Designing a minibinder against a DUF1795 domain-containing protein

The target is a DUF1795 domain-containing protein from Rhodobacterales.

Target sequence: MAPLESPTLLIFGRLISMSSIQLPDFSVDVPDGWVDRSVLVWSAHGTPSAVPPNVAIARDEMRPDESFLDYCNRQMMSLSSALDGFRLIKQDETNLSGRFAMELVFTWKTAAGRMKQRQIFLPLDAPRIASFAGTASEADFDHADETHFQPMYASLAITARQ

Starting binder sequence: MNIALLAVIASMIIQGDEDAMEMLNKVLNDDDDDDDDDDDDFIVIIEYSDDGSQLTLHVFEARDR

Computed backbone of the complex, before any changes:
């Protein structure tokens, strides 16, 4: 029953004019001057979990007057406001690929049970940020982290240097 | 817009969570940050890989307003 054949196209807001962008499997026209805030998600099949774990990867920018700590606090506040049953477990400094990073670890309620996510924010060239979010059910998270997320993070190679 | 919340929403979409689209719509429309009143426009495209194991949640936001 999965929609295996075609990409699903959903458009919100008003569309004015377009220019072309490259996506993994197709190109699509996007209005001039629009900023890409896309999130890539990979699901880990083959786990014994009823809810397969996944990793989301995104890029963002800090605001002009915003420190990295303030950026991370703003992200945490947004999650706290929006997620049902949000529970922060940890907000700490961490290291990713030899680079300073911050992590948010939290849980929240869904119809499928309580989910847990570790989201890591990695500063690149200021003000640019990379974000990596590993998600699994709370019961399966430690196993998924050990077998899927941490090995993926250990393979991370950052090509831009300042 | 808050990328952390968007990442959670994208995670929920690939899991097939029925509440994800409502949350996405709310994030895109209800943020009344410090800006003008009515100018934030978005294009959202959900792209699945052939086997459904990979999802790209494309979000494009207008900045010329």
């Amino acid at each position: 029953m999965a929609p295996l054949e075609s990409p699903t196209l959903l458009i919100f807001g008003r569309l004015i004019s377009m220019s072309s962008i490259q996506l993994p499997d197709f190109s699509v026209d996007v209005p001039d001057g629009w900023v890409d805030r896309s999130v890539l998600v990979w699901s880990a099949h083959g786990t014994p979990s009823a809810v397969p774990p996944n990793v989301a990867i995104a890029r963002d920018e800090m605001r002009p007057d915003e420190s990295f700590l303030d950026y991370c606090n703003r992200q945490m506040m947004s999650l706290s406001s929006a997620l049902d049953g949000f529970r922060l477990i940890k907000q700490d400094e961490t290291n990713l690929s030899g680079r300073f990073a911050m992590e948010l670890v939290f849980t929240w309620k869904t119809a499928a049970g309580r989910m847990k996510q570790r989201q890591i924010f990695l500063p690149l060239d200021a003000p640019r940020i990379a974000s990596f979010a590993g998600t699994a059910s709370e019961a399966d998270f430690d196993h998924a982290d050990e077998t899927h997320f941490q090995p993926m993070y250990a393979s991370l190679a950052i090509t831009a240097r300042q | 817009m808050n990328i952390a919340l968007l990442a959670v929403i994208a995670s929920m979409i690939i899991q097939g969570d029925e509440d994800a689209m409502e949350m996405l719509n709310k994030v895109l429309n209800d943020d009344d940050d410090d800006d003008d009143d009515d100018d934030d426009d978005f294009i959202v495209i959900i792209e699945y890989s052939d086997d459904g194991s990979q999802l790209t949640l494309h979000v494009f936001e207008a900045r010329d307003r």

All structures and outcomes here are computed rather than measured, with each effect inferred by comparing predicted interfaces.

The first trial swaps I to V at position 14, in the binder's first helix, where isoleucine rests against target V41, S43 and N54. With this swap, predicted binding weakens, so the starting design remains the current lead. Valine reaches V41 and N54 but not S43. That loss may not be the cause, since valine also suits a helix less well.

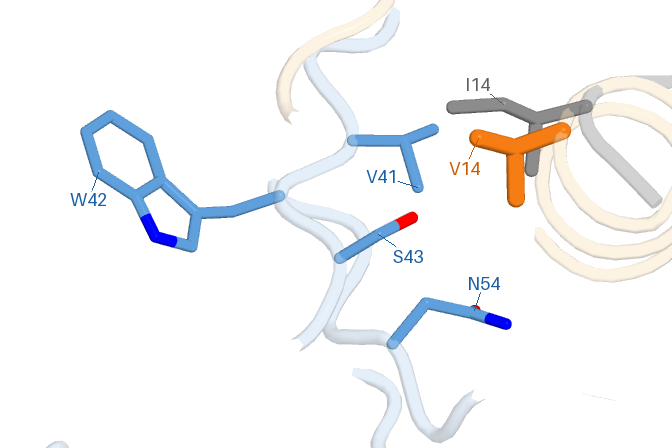
I to V at position 14 near target V41, S43 and N54, with the old side chain gray, the new one orange and target residues blue. Here and below, any dashes link polar atoms that lie close in one sampled model; the discussion ignores those that don't recur across predictions.

Next comes Y to N at position 48, in the binder's first strand, where tyrosine only grazes target T8. Predicted affinity is essentially unchanged, and the swap is not kept. Asparagine makes no consistent target contact, suggesting that the ring contributes little.

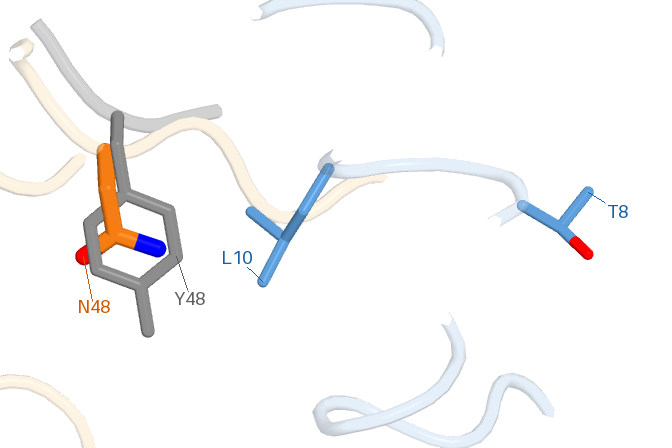
Y to N at position 48, near target T8 and L10.

The third trial swaps Y in for N at position 2, in the binder's opening loop, where asparagine lies against target Q75 and S78. Binding appears diminished in the prediction. Tyrosine retains only S78, so a small polar side chain may fit this polar helix face better.

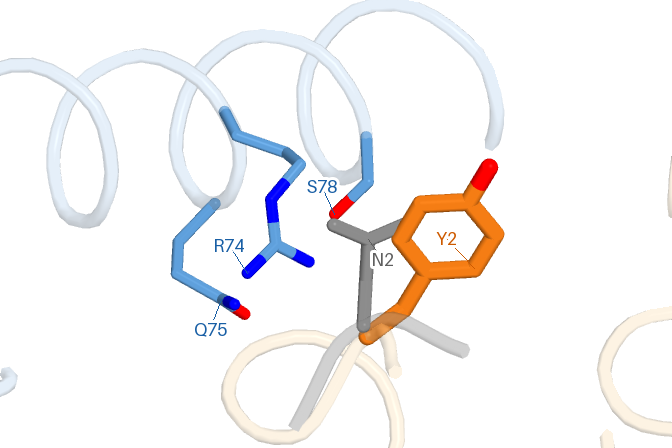
N to Y at position 2, near target R74, Q75 and S78.

Back in the first helix, the swap is S to Q at position 11, where serine hydrogen-bonds to target N54 and T135. This variant is predicted to bind far less strongly than the current lead. Glutamine keeps the N54 bond but merely presses against T135 and M115, while binder A4, A10 and I14 lose contacts. The longer side chain probably unseats the helix.

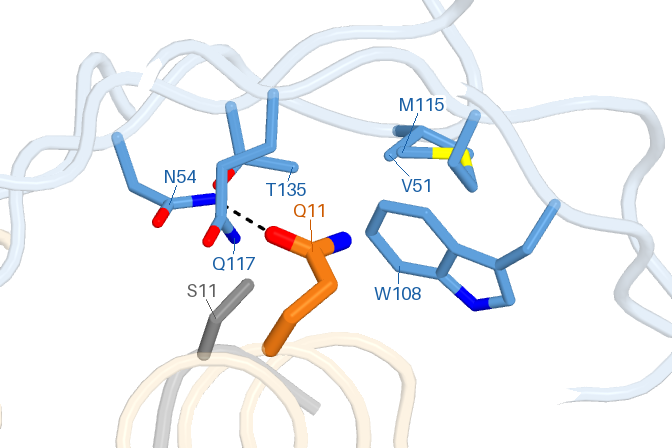
S to Q at position 11, near target N54, M115 and T135.

The fifth trial is I to M at position 43, in the first strand, where isoleucine touches target I11, L15, V30, P31 and W34. The swap does essentially nothing to predicted binding and is set aside. Methionine retains only W34, so the other contacts seem less important than they look.

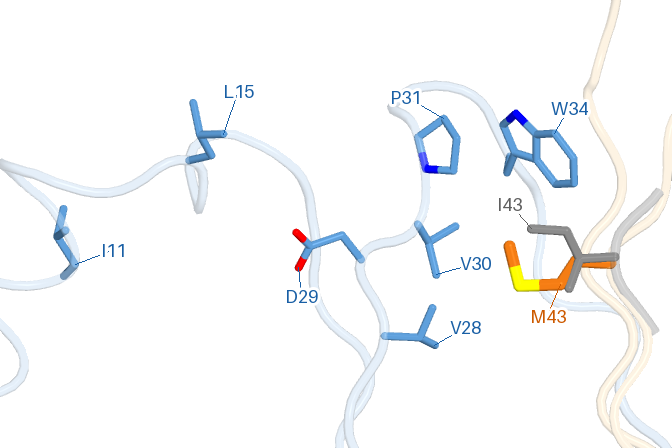
I to M at position 43, near target I11, L15, V30, P31 and W34.

In the binder's second strand comes L to Q at position 57, whose backbone hydrogen-bonds with that of target V39. With glutamine here, modelled binding weakens. The backbone bond survives, so the local contacts do not explain the result. Leucine may help hold the binder's own fold in shape.

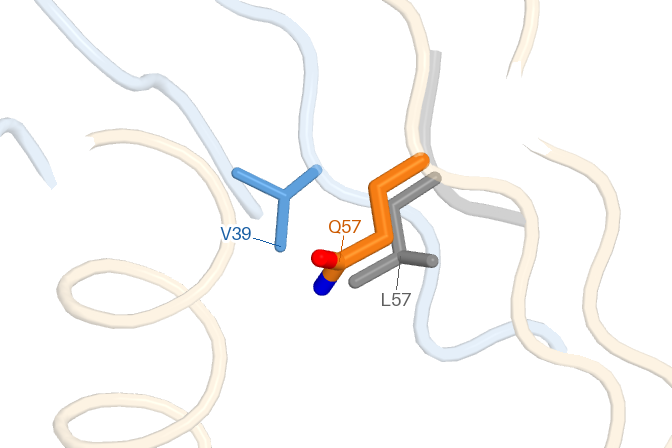
L to Q at position 57, beside target V39.

The seventh trial swaps V to I at position 8, where the first helix meets target L83, F106 and W108. Predicted affinity is reduced. Isoleucine keeps these neighbors and adds target L79, but binder A4 loses its backbone hydrogen bond to target Q119 and its contact with F121. The extra bulk probably crowds the pocket and shifts the helix.

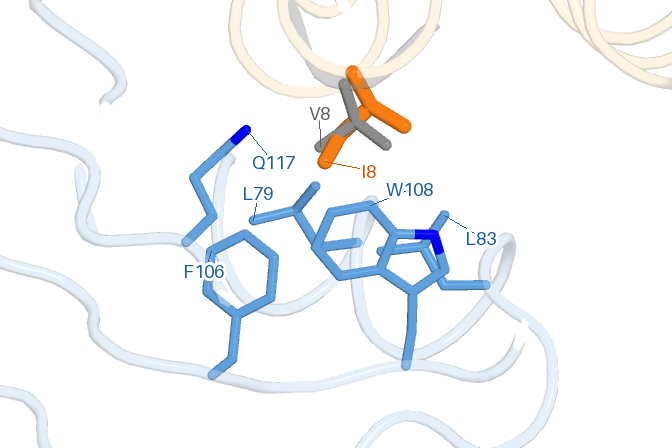
V to I at position 8, near target L79, L83, F106 and W108.

Then comes D to N at position 17, a binder loop residue that brushes target T110 and A111. Modelled binding appears unaffected, and the current lead stands. Asparagine also skims target A112 but stays peripheral, so the negative charge seems to matter little.

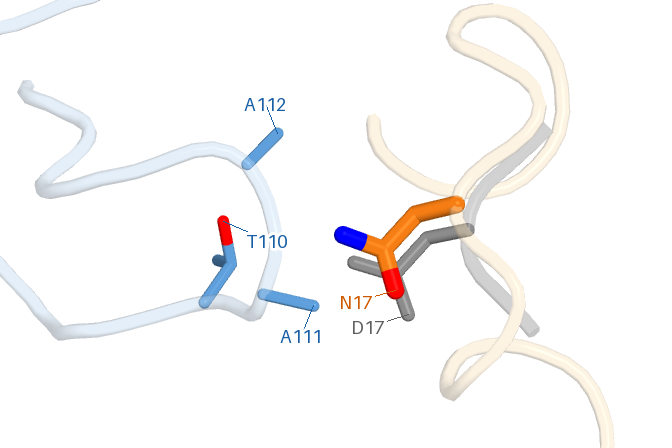
D to N at position 17, near target T110, A111 and A112.

The ninth trial is E to L at position 61, in the second strand. The glutamate pairs its backbone with target V35 and forms a salt bridge with target R37. This variant is predicted to bind more strongly and becomes the current lead. Leucine keeps the pairing and lies against V35 and R37, while binder F42 gains contact with target F12 and G13. Arginine has a long nonpolar stem, and covering it and the valine may be worth more than an exposed salt bridge.

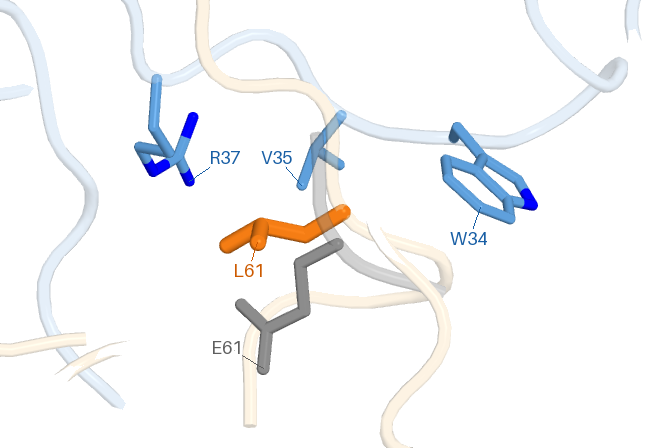
E to L at position 61, near target W34, V35 and R37.

On this background, the next swap is L to I at position 57, where leucine pairs its backbone with target V39. The swap greatly reduces predicted binding. Isoleucine keeps the pairing and adds side-chain contact with V39, yet binder A10 loses V39, binder A4 loses target F121, and binder S11 loses its bond to target N54. Branching near the backbone may displace the helix. Given the glutamine result, this position seems to need leucine's shape as well as its nonpolar character.

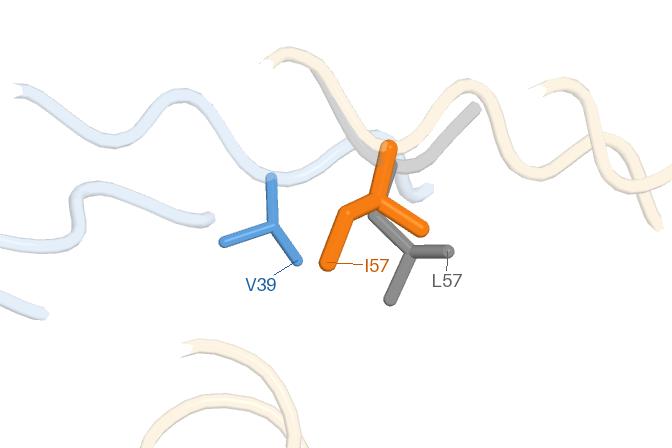
L to I at position 57, beside target V39.

The eleventh trial swaps L to P at position 61, where leucine pairs with target V35 and covers V35 and R37. With proline, computed binding weakens sharply. The residue now only brushes target W34 and V35, and the backbone bond is gone. Proline has no amide hydrogen to donate, which probably frays the strand pairing.

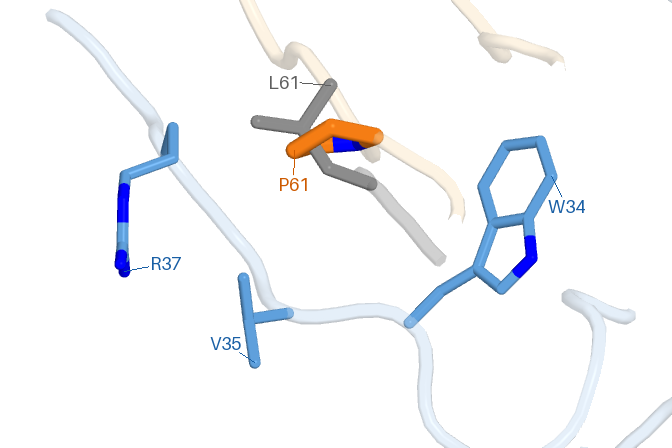
L to P at position 61, near target W34, V35 and R37.

Next is T to N at position 56, where the second strand leans on target L40. Predicted affinity is about the same, so threonine stays. Asparagine also reaches L40, suggesting that either small polar residue can serve.

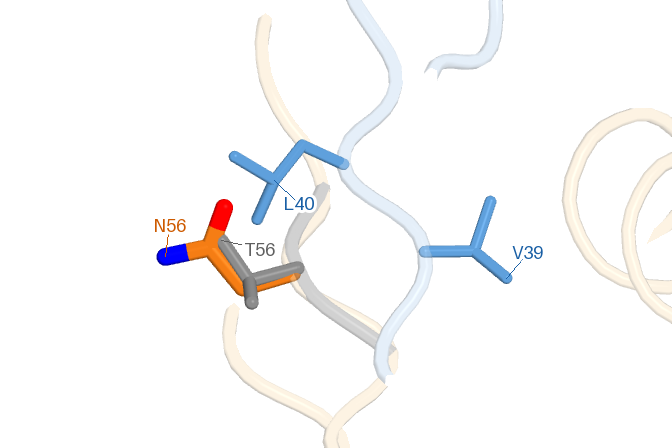
T to N at position 56, near target V39 and L40.

The thirteenth trial swaps F to I at position 42, in the first strand, where the ring sits against target F12 and G13. Binding appears diminished in the model. Isoleucine loses both and only grazes target W34. A broad aromatic ring probably spans the gap to this target loop better than a short, branched side chain.

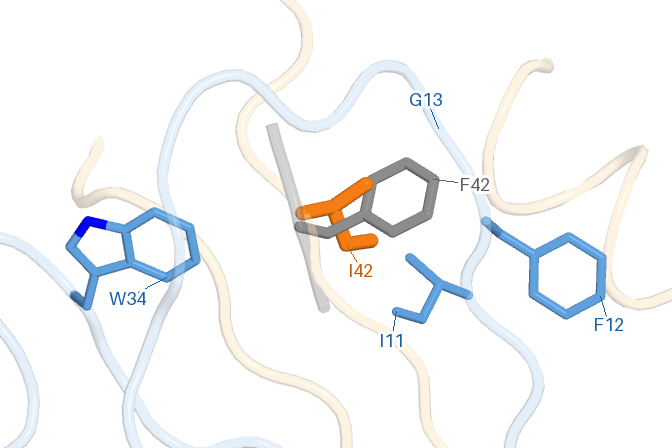
F to I at position 42, near target F12, G13 and W34.

Then comes L to R at position 61, replacing the leucine that lies over target V35 and R37. This variant is predicted to bind much less strongly than the current lead. Arginine preserves the backbone bond but loses the side-chain contacts, and its positive charge may be repelled by target R37. Strand pairing alone seems insufficient here.

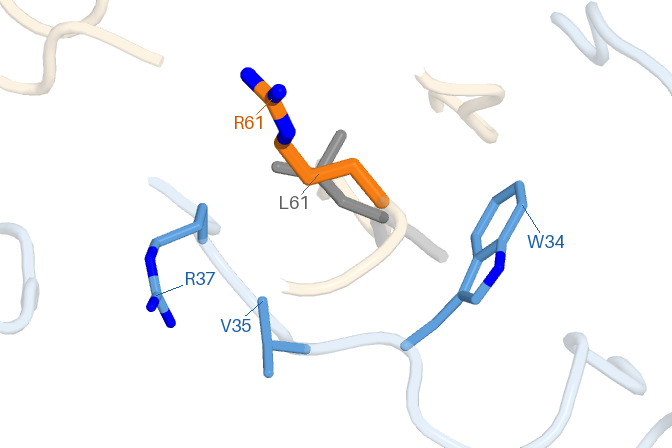
L to R at position 61, near target W34, V35 and R37.

The fifteenth trial is V to T at position 8, where valine nestles among target L83, F106 and W108. The swap improves predicted binding and joins L61 in the current lead. Threonine loses F106 but keeps L83 and W108 and hydrogen-bonds to target Q117, while binder M12 gains contact with W108. Unlike isoleucine, threonine is close to valine in size, so it likely satisfies a polar group at the pocket's edge without crowding.

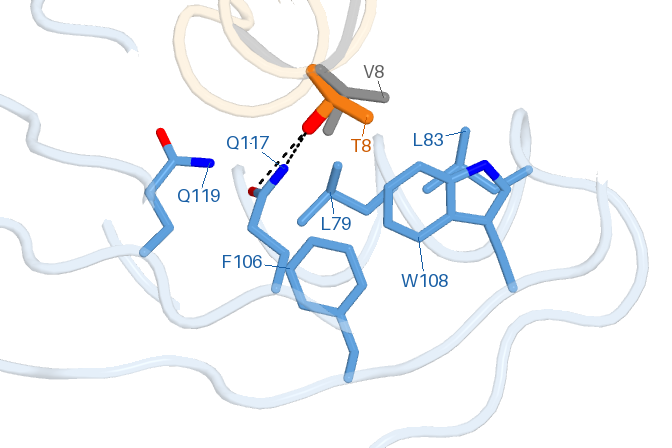
V to T at position 8, near target L83, F106, W108 and Q117.

The next swap is I to A at position 14, where isoleucine touches target V41, S43 and N54. With alanine, predicted binding holds steady, and the swap is not adopted. Alanine retains only V41, and binder S11 gains a backbone hydrogen bond to target N54. Lost contact therefore explains the valine result poorly. Alanine's strong preference for helices may compensate, although the two trials start from different leads.

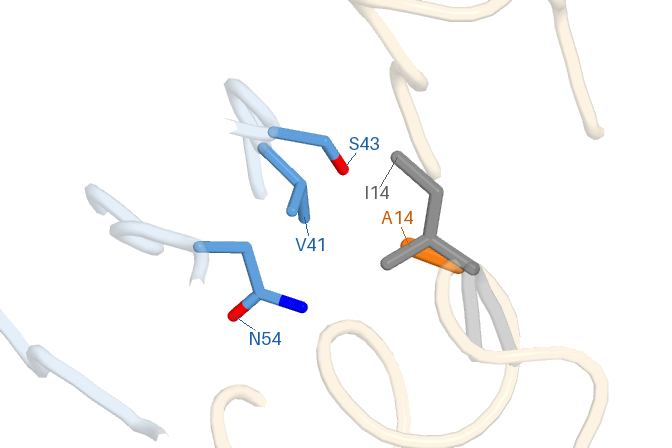
I to A at position 14, near target V41, S43 and N54.

The best design overall carries E to L at position 61 and V to T at position 8. It is predicted to bind far better than the start, with a confidently modelled interface.

Final binder sequence: MNIALLATIASMIIQGDEDAMEMLNKVLNDDDDDDDDDDDDFIVIIEYSDDGSQLTLHVFLARDR

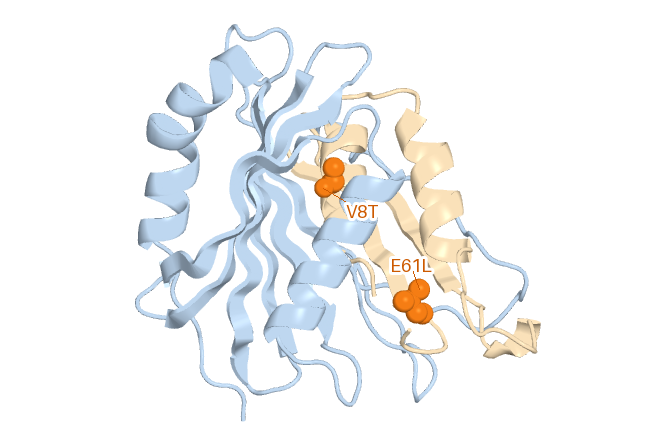
The final complex, with the target pale blue, the binder pale orange and the side chains that differ from the start as orange spheres.

For this target, the predictions favor a closely seated helix together with strands that pair with the target's backbone, especially from V35 to S43. In the binder's helix, they favor threonine at position 8, touching target L83 and W108 and bonding to Q117, and serine at position 11, bonding to target N54 and T135. Larger side chains fare worse at both, as does tyrosine in place of asparagine at nearby position 2. Position 14 accepts isoleucine or alanine more readily than valine.

In the binder's strands, the predictions favor an aromatic ring at position 42 against target F12 and G13, leucine at 57 rather than glutamine or isoleucine, and nonpolar leucine at 61 beside target V35 and R37. Proline and arginine at 61 are to be avoided. Binder positions 17, 43, 48 and 56 tolerate the swaps tried, with no predicted gain.